Interviewer: This site poses a mixed chemical problem. Greasy strand residues sit beside several arginines, with acidic groups and flexible glycine-rich loops close by, so a binder needs oily surface and well-placed charge at once. The target is the molybdopterin synthase sulfur carrier subunit from Moorella, a small protein that carries sulfur for making the molybdenum cofactor.
Target sequence: MKIKVEVILDLAQVLGQREIEVEVPEESTLRTLVRYLTDRYGETLKKKLIRTDTCEPYPYFRFMVNGRDIVGLQGLDTPLVEGDTVLVIPPAAGG
Starting binder, a nanobody: DVQLVESGGGLVQPGGSLRLSCAASESISSLYYSAWYRQGPGEQRELVAVILPDGEAAYADSVKGRFTISRDNAKNMVYLLMSNLRPEDTAVYYCNRGKDIPWGQGTQVTVSS

In silico complex, binder last:
């Protein structure tokens, strides 16, 4: 299934674009999508996004699935469906 | 269902200011983020500002420090205050969210001397 990923700030520079399409297996979660992203963009993205001790994104990254913060959904286990949009927002400060 | 109507655009000189407004035809849950996008001639629509459910805002580097997104949940309104406008800010501006809400007509902002 195809998921649209939008990014801004530092992430747009790492991805080389502000919007990408990622194909993931049926019944994937946001956690799976994040793994596909880090596999696609390698250590540059992984170092910015993923804590090595937990293998999960740093808590100061915000993820929106179809306009809603995943804190109000199922977090990284939020299920995705065909055509979902995921917005990834890095921290604004600390440049 | 929900329709978004952008307004407040116009012709302005470089260094000028405008405030854009986004009205929704129905109440939209405060659990959703709101965002402003823009599309210049021959360009793809780009995200320029977002305000999260908790009120935190983030901006594209090209507008950071010059644009301010805000919202009034009681009035079901989202705003974009644009300051120190530059010719490269010329675009059609749209408000939206990442969910299946149709794009509005947008509002044209033109910055020229």
């Amino acid at each position: 299934m195809k998921i649209k990923v939008e990014v801004i700030l530092d992430l747009a520079q790492v991805l080389g674009q502000r919007e990408i399409e990622v194909e993931v297996p049926e019944e994937s979660t946001l956690r799976t999508l994040v793994r596909y992203l880090t596999d696609r963009y390698g250590e540059t993205l992984k170092k910015k996004l993923i804590r090595t001790d937990t293998c999960e994104p740093y808590p100061y990254f915000r993820f929106m699935v179809n306009g809603r913060d995943i804190v109000g959904l199922q977090g990284l286990d939020t299920p995705l469906v065909e055509g979902d949009t995921v917005l990834v927002i890095p921290p604004a400060a600390g440049g | 269902d929900v329709q978004l109507v952008e307004s407040g655009g116009g012709l302005v000189q470089p260094g000028g200011s405008l405030r854009l407004s986004c009205a929704a035809s129905e109440s939209i849950s405060s659990l959703y983020y709101s965002a402003w996008y823009r599309q210049g001639p021959g360009e793809q629509r780009e995200l320029v500002a977002v305000i999260l459910p908790d009120g935190e805002a983030a901006y594209a580097d090209s507008v950071k420090g010059r644009f301010t997104i805000s919202r009034d949940n009681a009035k079901n309104m989202v705003y974009l205050l644009m300051s120190n406008l530059r010719p490269e800010d010329t675009a059609v501006y749209y408000c939206n969210r990442g969910k299946d809400i149709p794009w509005g007509q947008g509002t044209q902002v033109t910055v020229s001397s």

Designer: Both chains are numbered straight through from the first residue shown, not by an antibody scheme. Every structure and every verdict on binding here comes from computation, not from a laboratory measurement. The starting binder is the first parent, and each candidate is compared with the parent of the moment.

Interviewer: Start with Tyr33Ile, in CDR1. What consequence does it have for binding to the target?

Designer: In the parent, Tyr33 lies against target Met64, Gly67 and Leu87, and its backbone hydrogen-bonds with the backbone of Gly67. The substitution has next to no consequence: predicted binding is about the same, and the parent stays as it is. Ile33 keeps Met64, Gly67 and the backbone bond but loses Leu87, while the binder's Asp61 settles against target Leu9. Isoleucine is still oily, which probably preserves much of the fit.

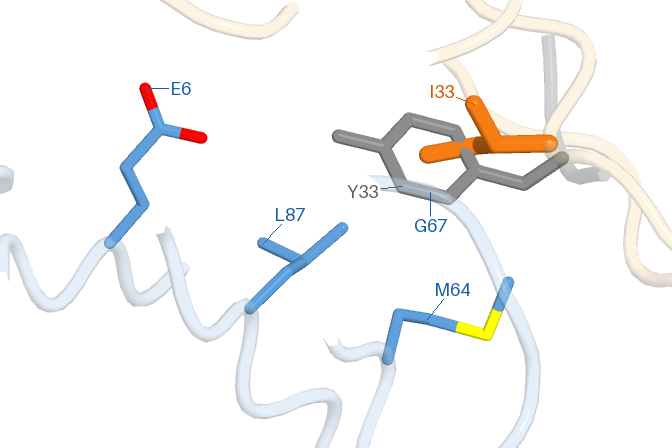
Close-up of Tyr33Ile with target Glu6, Met64, Gly67 and Leu87; the old side chain is gray, the new one orange and the target blue. Only one of the repeated predictions is pictured each time, with dashes for its possible hydrogen bonds; the text counts only contacts that most of the models share.

Interviewer: Next, Leu31Gly + Glu56Arg, one change in CDR1 and one in CDR2. Is the interaction likely to be reinforced?

Designer: Leu31 only grazes target Gly67, Arg68 and Asp69, whereas Glu56 forms a salt bridge with target Arg62. The answer is no: the pair is predicted to undermine binding, and the parent is kept. The modelled complex is too uncertain to show new contacts. Arg56 would bring positive charge towards a positive partner, a likely handicap, though the pair can't be split.

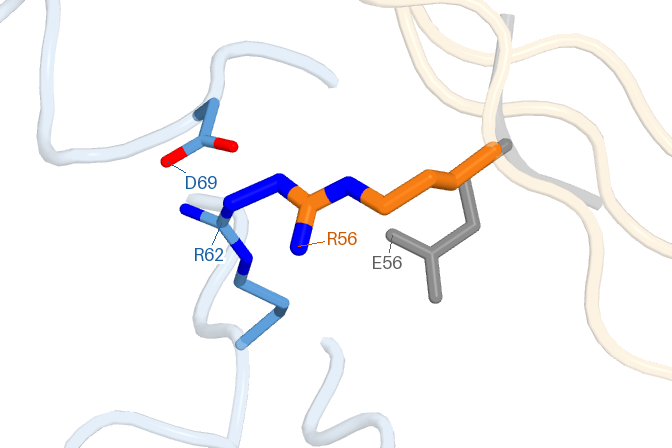
Close-up of Glu56Arg with target Arg62 and Asp69.

Interviewer: Were the binder to carry Leu31Asp + Lys99Pro, how would it fare relative to the parent?

Designer: Leu31 is the same light contact as before, and Lys99, in CDR3, skims target Asn66. This candidate is predicted to do worse, so neither substitution is carried forward. Its pose can't be read reliably. Proline gives up lysine's long, charged side chain, which may matter, but nothing here says which change does the harm.

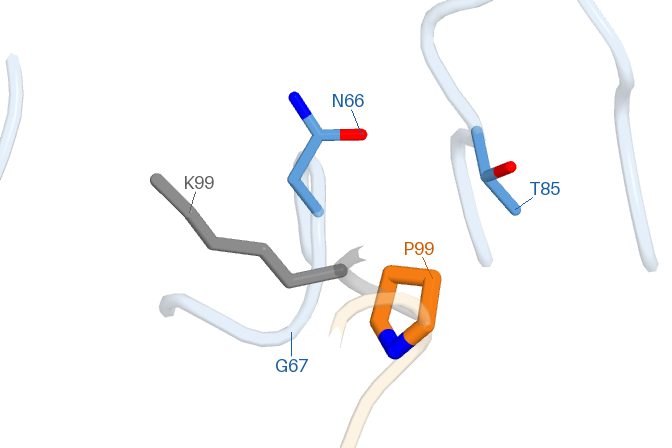
Close-up of Lys99Pro with target Asn66, Gly67 and Thr85.

Interviewer: What consequence does Leu52Ile, in CDR2, have for binding?

Designer: Leu52 nestles against target Arg62, Met64 and Ile89. Predicted binding becomes weaker, and the parent keeps its leucine. No trustworthy new contacts emerge. The two side chains are equally oily and equal in size, so the difference in their branching is the likely issue.

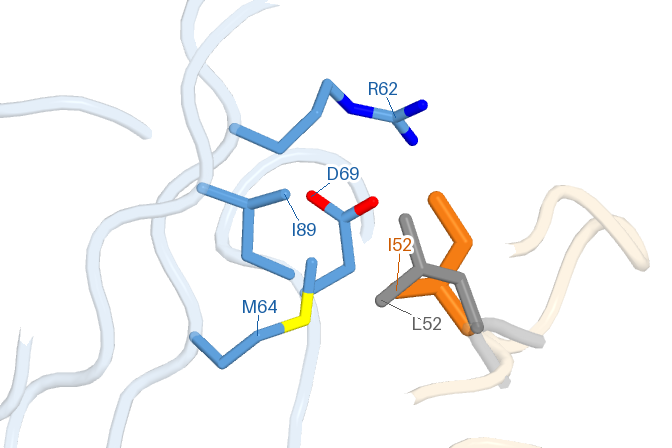
Close-up of Leu52Ile with target Arg62, Met64, Asp69 and Ile89.

Interviewer: Is the interaction likely to be reinforced by Tyr33Leu + Asp54Gln?

Designer: Tyr33 has the contacts already described, and Asp54, in CDR2, forms a salt bridge with target Arg62. The interaction is likely undermined, by the prediction, and the parent is unchanged. The new arrangement is poorly defined. Glutamine is neutral and can't replace the lost charge pair, a plausible part of the cost, but Leu33 may contribute too.

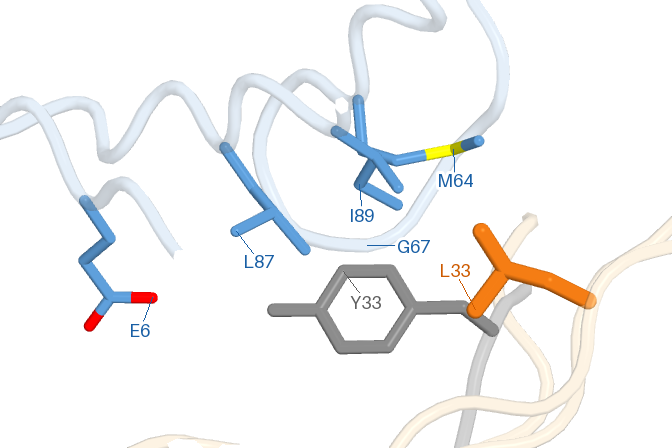
Close-up of Tyr33Leu with target Glu6, Met64, Gly67, Leu87 and Ile89.

Interviewer: And a candidate with Tyr33Ile + Val50Leu: how would it fare against the target?

Designer: Val50, in CDR2, rests on target Ile89, while Tyr33 covers Met64, Gly67 and Leu87. The candidate is expected to fare worse than the parent, which stands. Its contacts can't be resolved with confidence. Tyr33Ile alone is roughly neutral in this same parent, so suspicion falls on the bulkier Leu50, or on the two together.

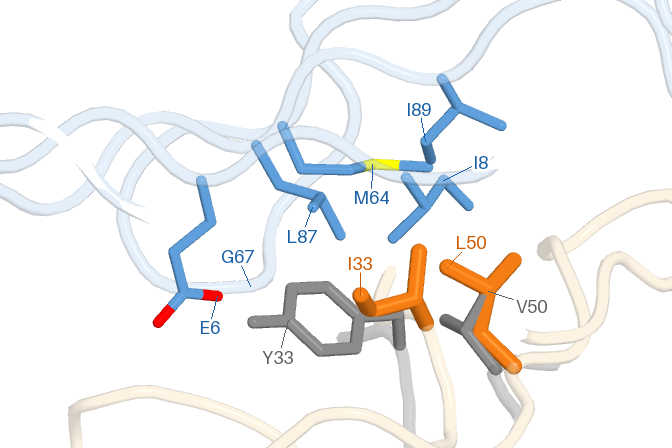
Close-up of Tyr33Ile + Val50Leu with target Glu6, Ile8, Met64, Gly67, Leu87 and Ile89.

Interviewer: What consequence does Tyr32Arg + Ala58Tyr have for binding?

Designer: Tyr32, in CDR1, leans on target Gly67 and Arg68; Ala58, in CDR2, just brushes Ile8 and Ile89. Binding is predicted to become stronger, and both substitutions enter the parent. The Arg32 side chain hydrogen-bonds to the backbone of target Asn66 and lies along Arg68 despite the like charge. Tyr58 covers target Ile89 and Ala92, while Val50 loses its hold on Ile89. The larger aromatic surface at 58 probably helps, but the two gains aren't separated.

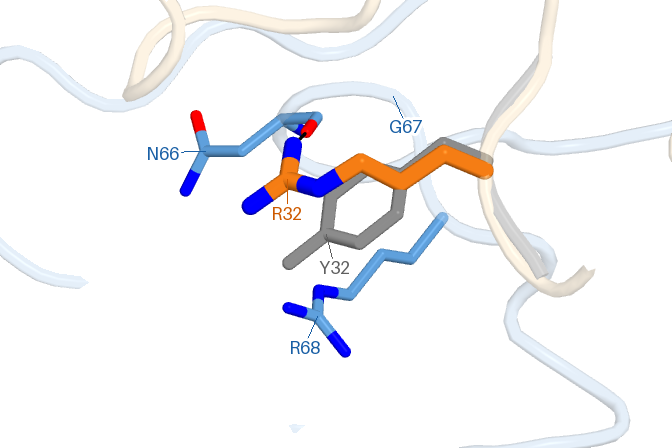
Close-up of Tyr32Arg with target Asn66, Gly67 and Arg68.

Interviewer: With Arg32 and Tyr58 in the parent, is the interaction likely to be reinforced by Leu31Tyr + Tyr33Glu?

Designer: Leu31 still makes only light contact with target Gly67, Arg68 and Asp69, and Tyr33 still sits over Met64, Gly67 and Leu87. No: the interaction is predicted to be badly undermined, and the parent holds. The model gives no dependable contacts. A negative charge facing oily Met64 and Leu87 is a likely problem, although Tyr31 is untested by itself.

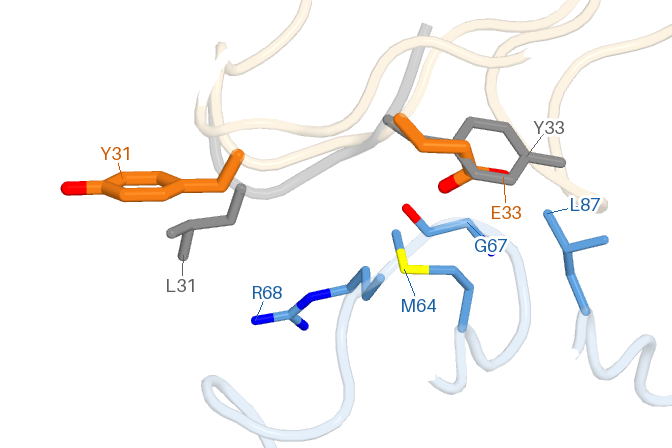
Close-up of Leu31Tyr + Tyr33Glu with target Met64, Gly67, Arg68 and Leu87.

Interviewer: Tyr33Ile comes up again, now in the newer parent. How would the binder fare with it?

Designer: Tyr33 has the same partners as at the start: target Met64, Gly67 and Leu87, plus the backbone bond to Gly67. This time the candidate is predicted to be worse than the parent, so tyrosine stays. Ile33 again keeps Met64, Gly67 and the backbone bond and loses Leu87. Arg32 also loses its hydrogen bond to the Asn66 backbone, which may be why a change that was neutral before now costs something.

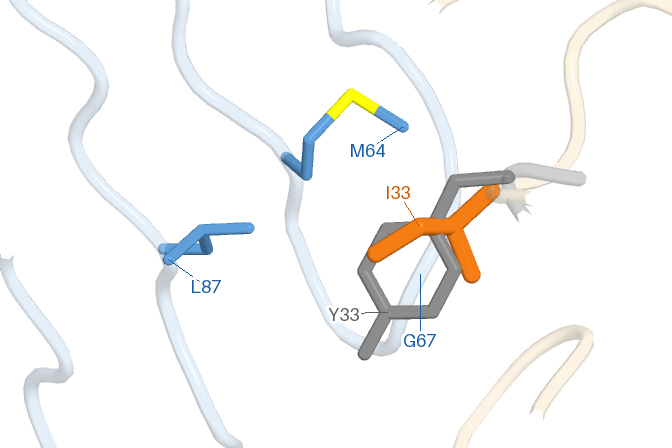
Close-up of Tyr33Ile in the newer parent, with target Met64, Gly67 and Leu87.

Interviewer: What consequence does Tyr58Met + Lys99Leu have for binding?

Designer: Tyr58 covers target Ile89 and Ala92, and Lys99 now lies against Asn66 and Gly83. Predicted binding becomes much weaker, and the parent retains both residues. The resulting pose is too vague to interpret. Leucine lacks the positive charge that suits the acidic residues near this loop, and methionine lacks tyrosine's ring; either loss could matter.

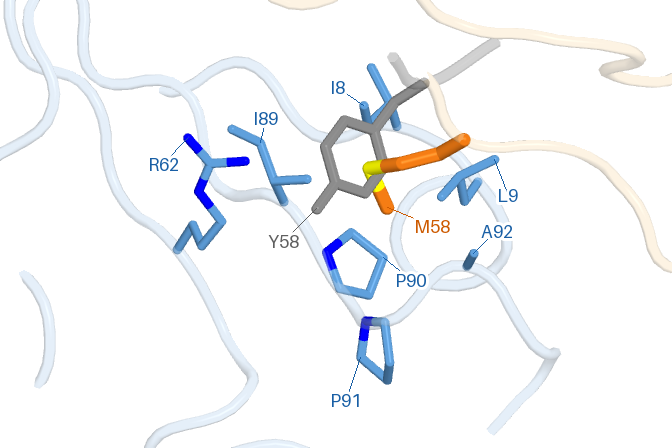
Close-up of Tyr58Met with target Ile8, Leu9, Arg62, Ile89, Pro90, Pro91 and Ala92.

Interviewer: Is the interaction likely to be reinforced by Leu31Asp on its own?

Designer: Leu31 has only its glancing contact with target Gly67, Arg68 and Asp69. Yes, the interaction is predicted to be reinforced, and Asp31 joins the parent. It lies against target Arg68 and forms a salt bridge with it. Opposite charges meeting is the likely reason, and here the substitution stands alone, so the gain belongs to it.

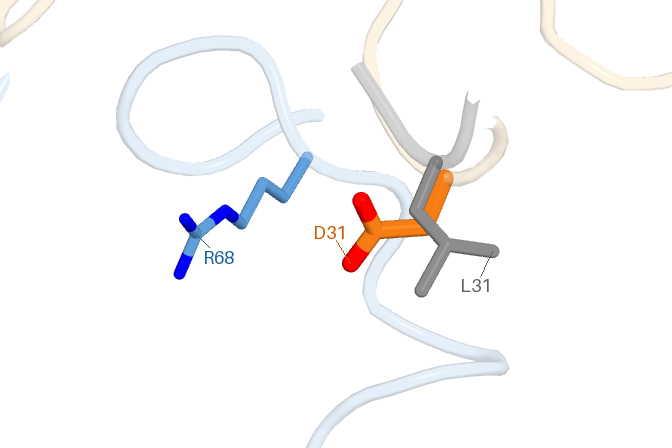
Close-up of Leu31Asp with target Arg68.

Interviewer: Were the binder to carry Asp31Gln + Leu52Ala, how would it compare with the parent?

Designer: Asp31 holds its salt bridge to target Arg68, and Leu52 fills the space beside Arg62, Met64 and Ile89. The candidate is expected to be far worse, and the parent remains. No clear set of contacts replaces the old one. Glutamine drops the charge and alanine sheds oily bulk, both likely losses, with no way to rank them.

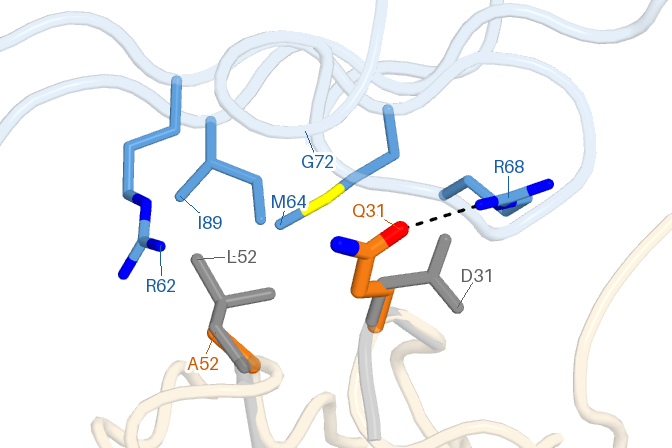
Close-up of Asp31Gln + Leu52Ala with target Arg62, Met64, Arg68, Gly72 and Ile89.

Interviewer: What consequence does Pro53Ile + Asp100Asn have?

Designer: Both residues are peripheral. Pro53, in CDR2, skims target Met64 and Asp69; Asp100, in CDR3, skims Asn66 and Arg68. Even so, binding is predicted to weaken severely, and the parent is unaltered. The model settles on no reliable pose, and such slight starting contacts don't explain so large a drop.

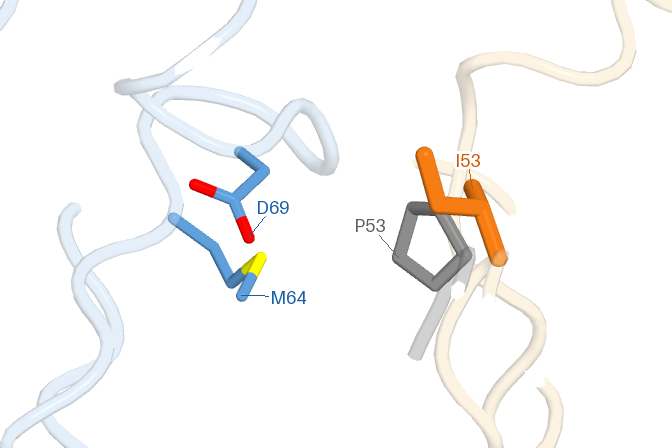
Close-up of Pro53Ile with target Met64 and Asp69.

Interviewer: Is the interaction likely to be reinforced by Asp31Glu + Lys99Ser?

Designer: Asp31 pairs with target Arg68. Lys99 lies against Asn66 and Gly83 and forms a salt bridge with Asp84. The interaction is predicted to be strongly undermined, so the parent keeps both. New contacts can't be made out. Serine is short and uncharged, so losing the Asp84 pairing is a likely cost; the effect of the longer Glu31 stays unknown.

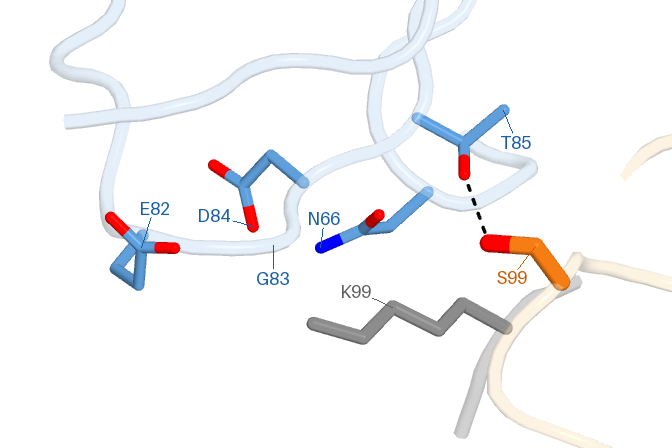
Close-up of Lys99Ser with target Asn66, Glu82, Gly83, Asp84 and Thr85.

Interviewer: How would the binder fare with Tyr58Phe + Gly98Asp?

Designer: Tyr58 covers target Ile89 and Ala92, and Gly98, in CDR3, brushes Asn66 and Gly67. It is predicted to fare far worse than the parent, which is retained. The pose is again unreliable. Phenylalanine removes only a hydroxyl, while aspartate adds bulk and charge where there was no side chain, but the blame can't be assigned.

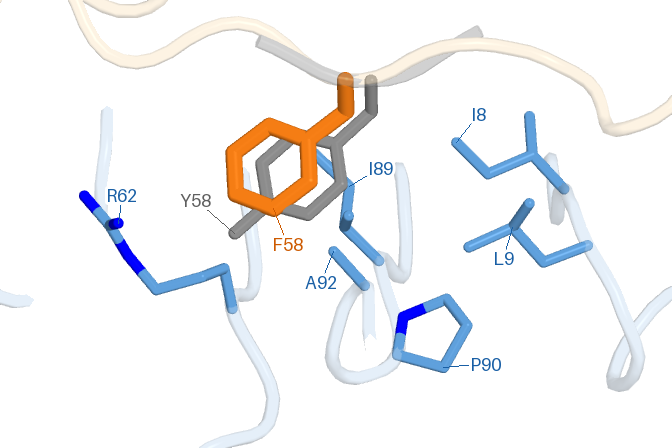
Close-up of Tyr58Phe with target Ile8, Leu9, Arg62, Ile89, Pro90 and Ala92.

Interviewer: What consequence does Tyr33Arg + Gly98Phe have for binding?

Designer: Tyr33 has its usual place over target Met64, Gly67 and Leu87, and Gly98 its light touch on Asn66 and Gly67. Binding is predicted to weaken, and the parent stays. Yet the contacts look rich. Arg33 forms a salt bridge with target Glu6 and keeps Met64, Gly67 and the backbone bond, while Phe98 covers Asn66 and Gly67. Val50 gains Leu87 and Tyr58 gains Leu9, but Arg33 and Leu47 both lose Leu87. These contacts don't account for the result.

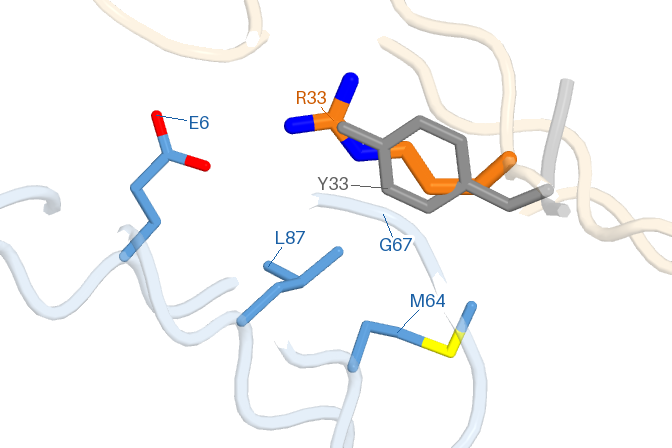
Close-up of Tyr33Arg with target Glu6, Met64, Gly67 and Leu87.

Interviewer: Is the interaction likely to be reinforced by Tyr59Phe + Asp100Gly?

Designer: Tyr59, in CDR2, grazes target Leu9, and Asp100 grazes Asn66 and Arg68. Yes, it is predicted to be reinforced, and both substitutions are carried forward. Phe59 still only grazes Leu9, and Gly100 has no lasting contact with the target. The contacts offer no explanation, and the credit can't be divided.

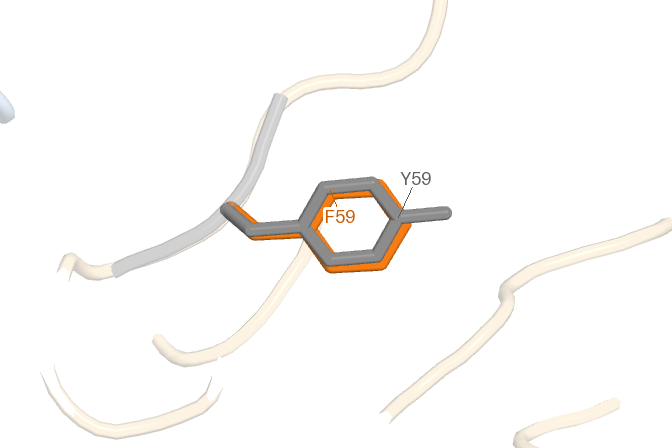
Close-up of Tyr59Phe, with no target residue near enough to be drawn.

Interviewer: Where does that leave the parent?

Designer: It is the best design overall, carrying Leu31Asp, Tyr32Arg, Ala58Tyr, Tyr59Phe and Asp100Gly. It is predicted to bind far better than the starting binder, though its modelled interface earns only moderate confidence.
Final binder: DVQLVESGGGLVQPGGSLRLSCAASESISSDRYSAWYRQGPGEQRELVAVILPDGEAYFADSVKGRFTISRDNAKNMVYLLMSNLRPEDTAVYYCNRGKGIPWGQGTQVTVSS

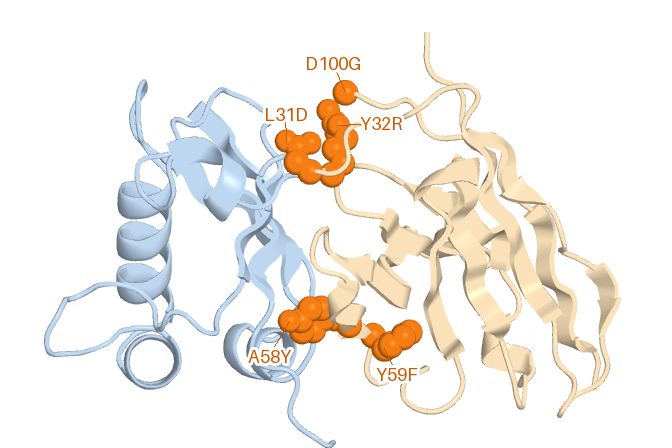
The whole final complex, target pale blue and binder pale orange, with the side chains that differ from the start as orange spheres.

Interviewer: What, then, does this target want from a binder?

Designer: The predictions favor oily side chains over the strands and charges matched to their partners around them. At 52, leucine suits target Met64 and Ile89; even isoleucine alone is predicted to cost binding. At 33, tyrosine is the safest choice, since isoleucine is neutral in one parent and harmful in the next, and the other replacements do poorly in company. Tyrosine at 58 looks useful over Ile89 and Ala92, though it is never tested alone.

For charge, aspartate at 31 has the clearest support, facing target Arg68 once Arg32 is in place. An acid at 54 suits target Arg62, and lysine at 99 suits Asp84; every candidate that replaces either is predicted to be worse, but always with a second change. Glu46, paired with target Arg18, is never varied, so its worth is only inferred.

What to avoid is removing those charges, putting an acid against the oily patch, or filling Gly98, with the caution that the last two rest on paired substitutions. Position 100 is a reminder of the limits: glycine appears in a better candidate and asparagine in a much worse one, each with a partner, and the contacts explain neither.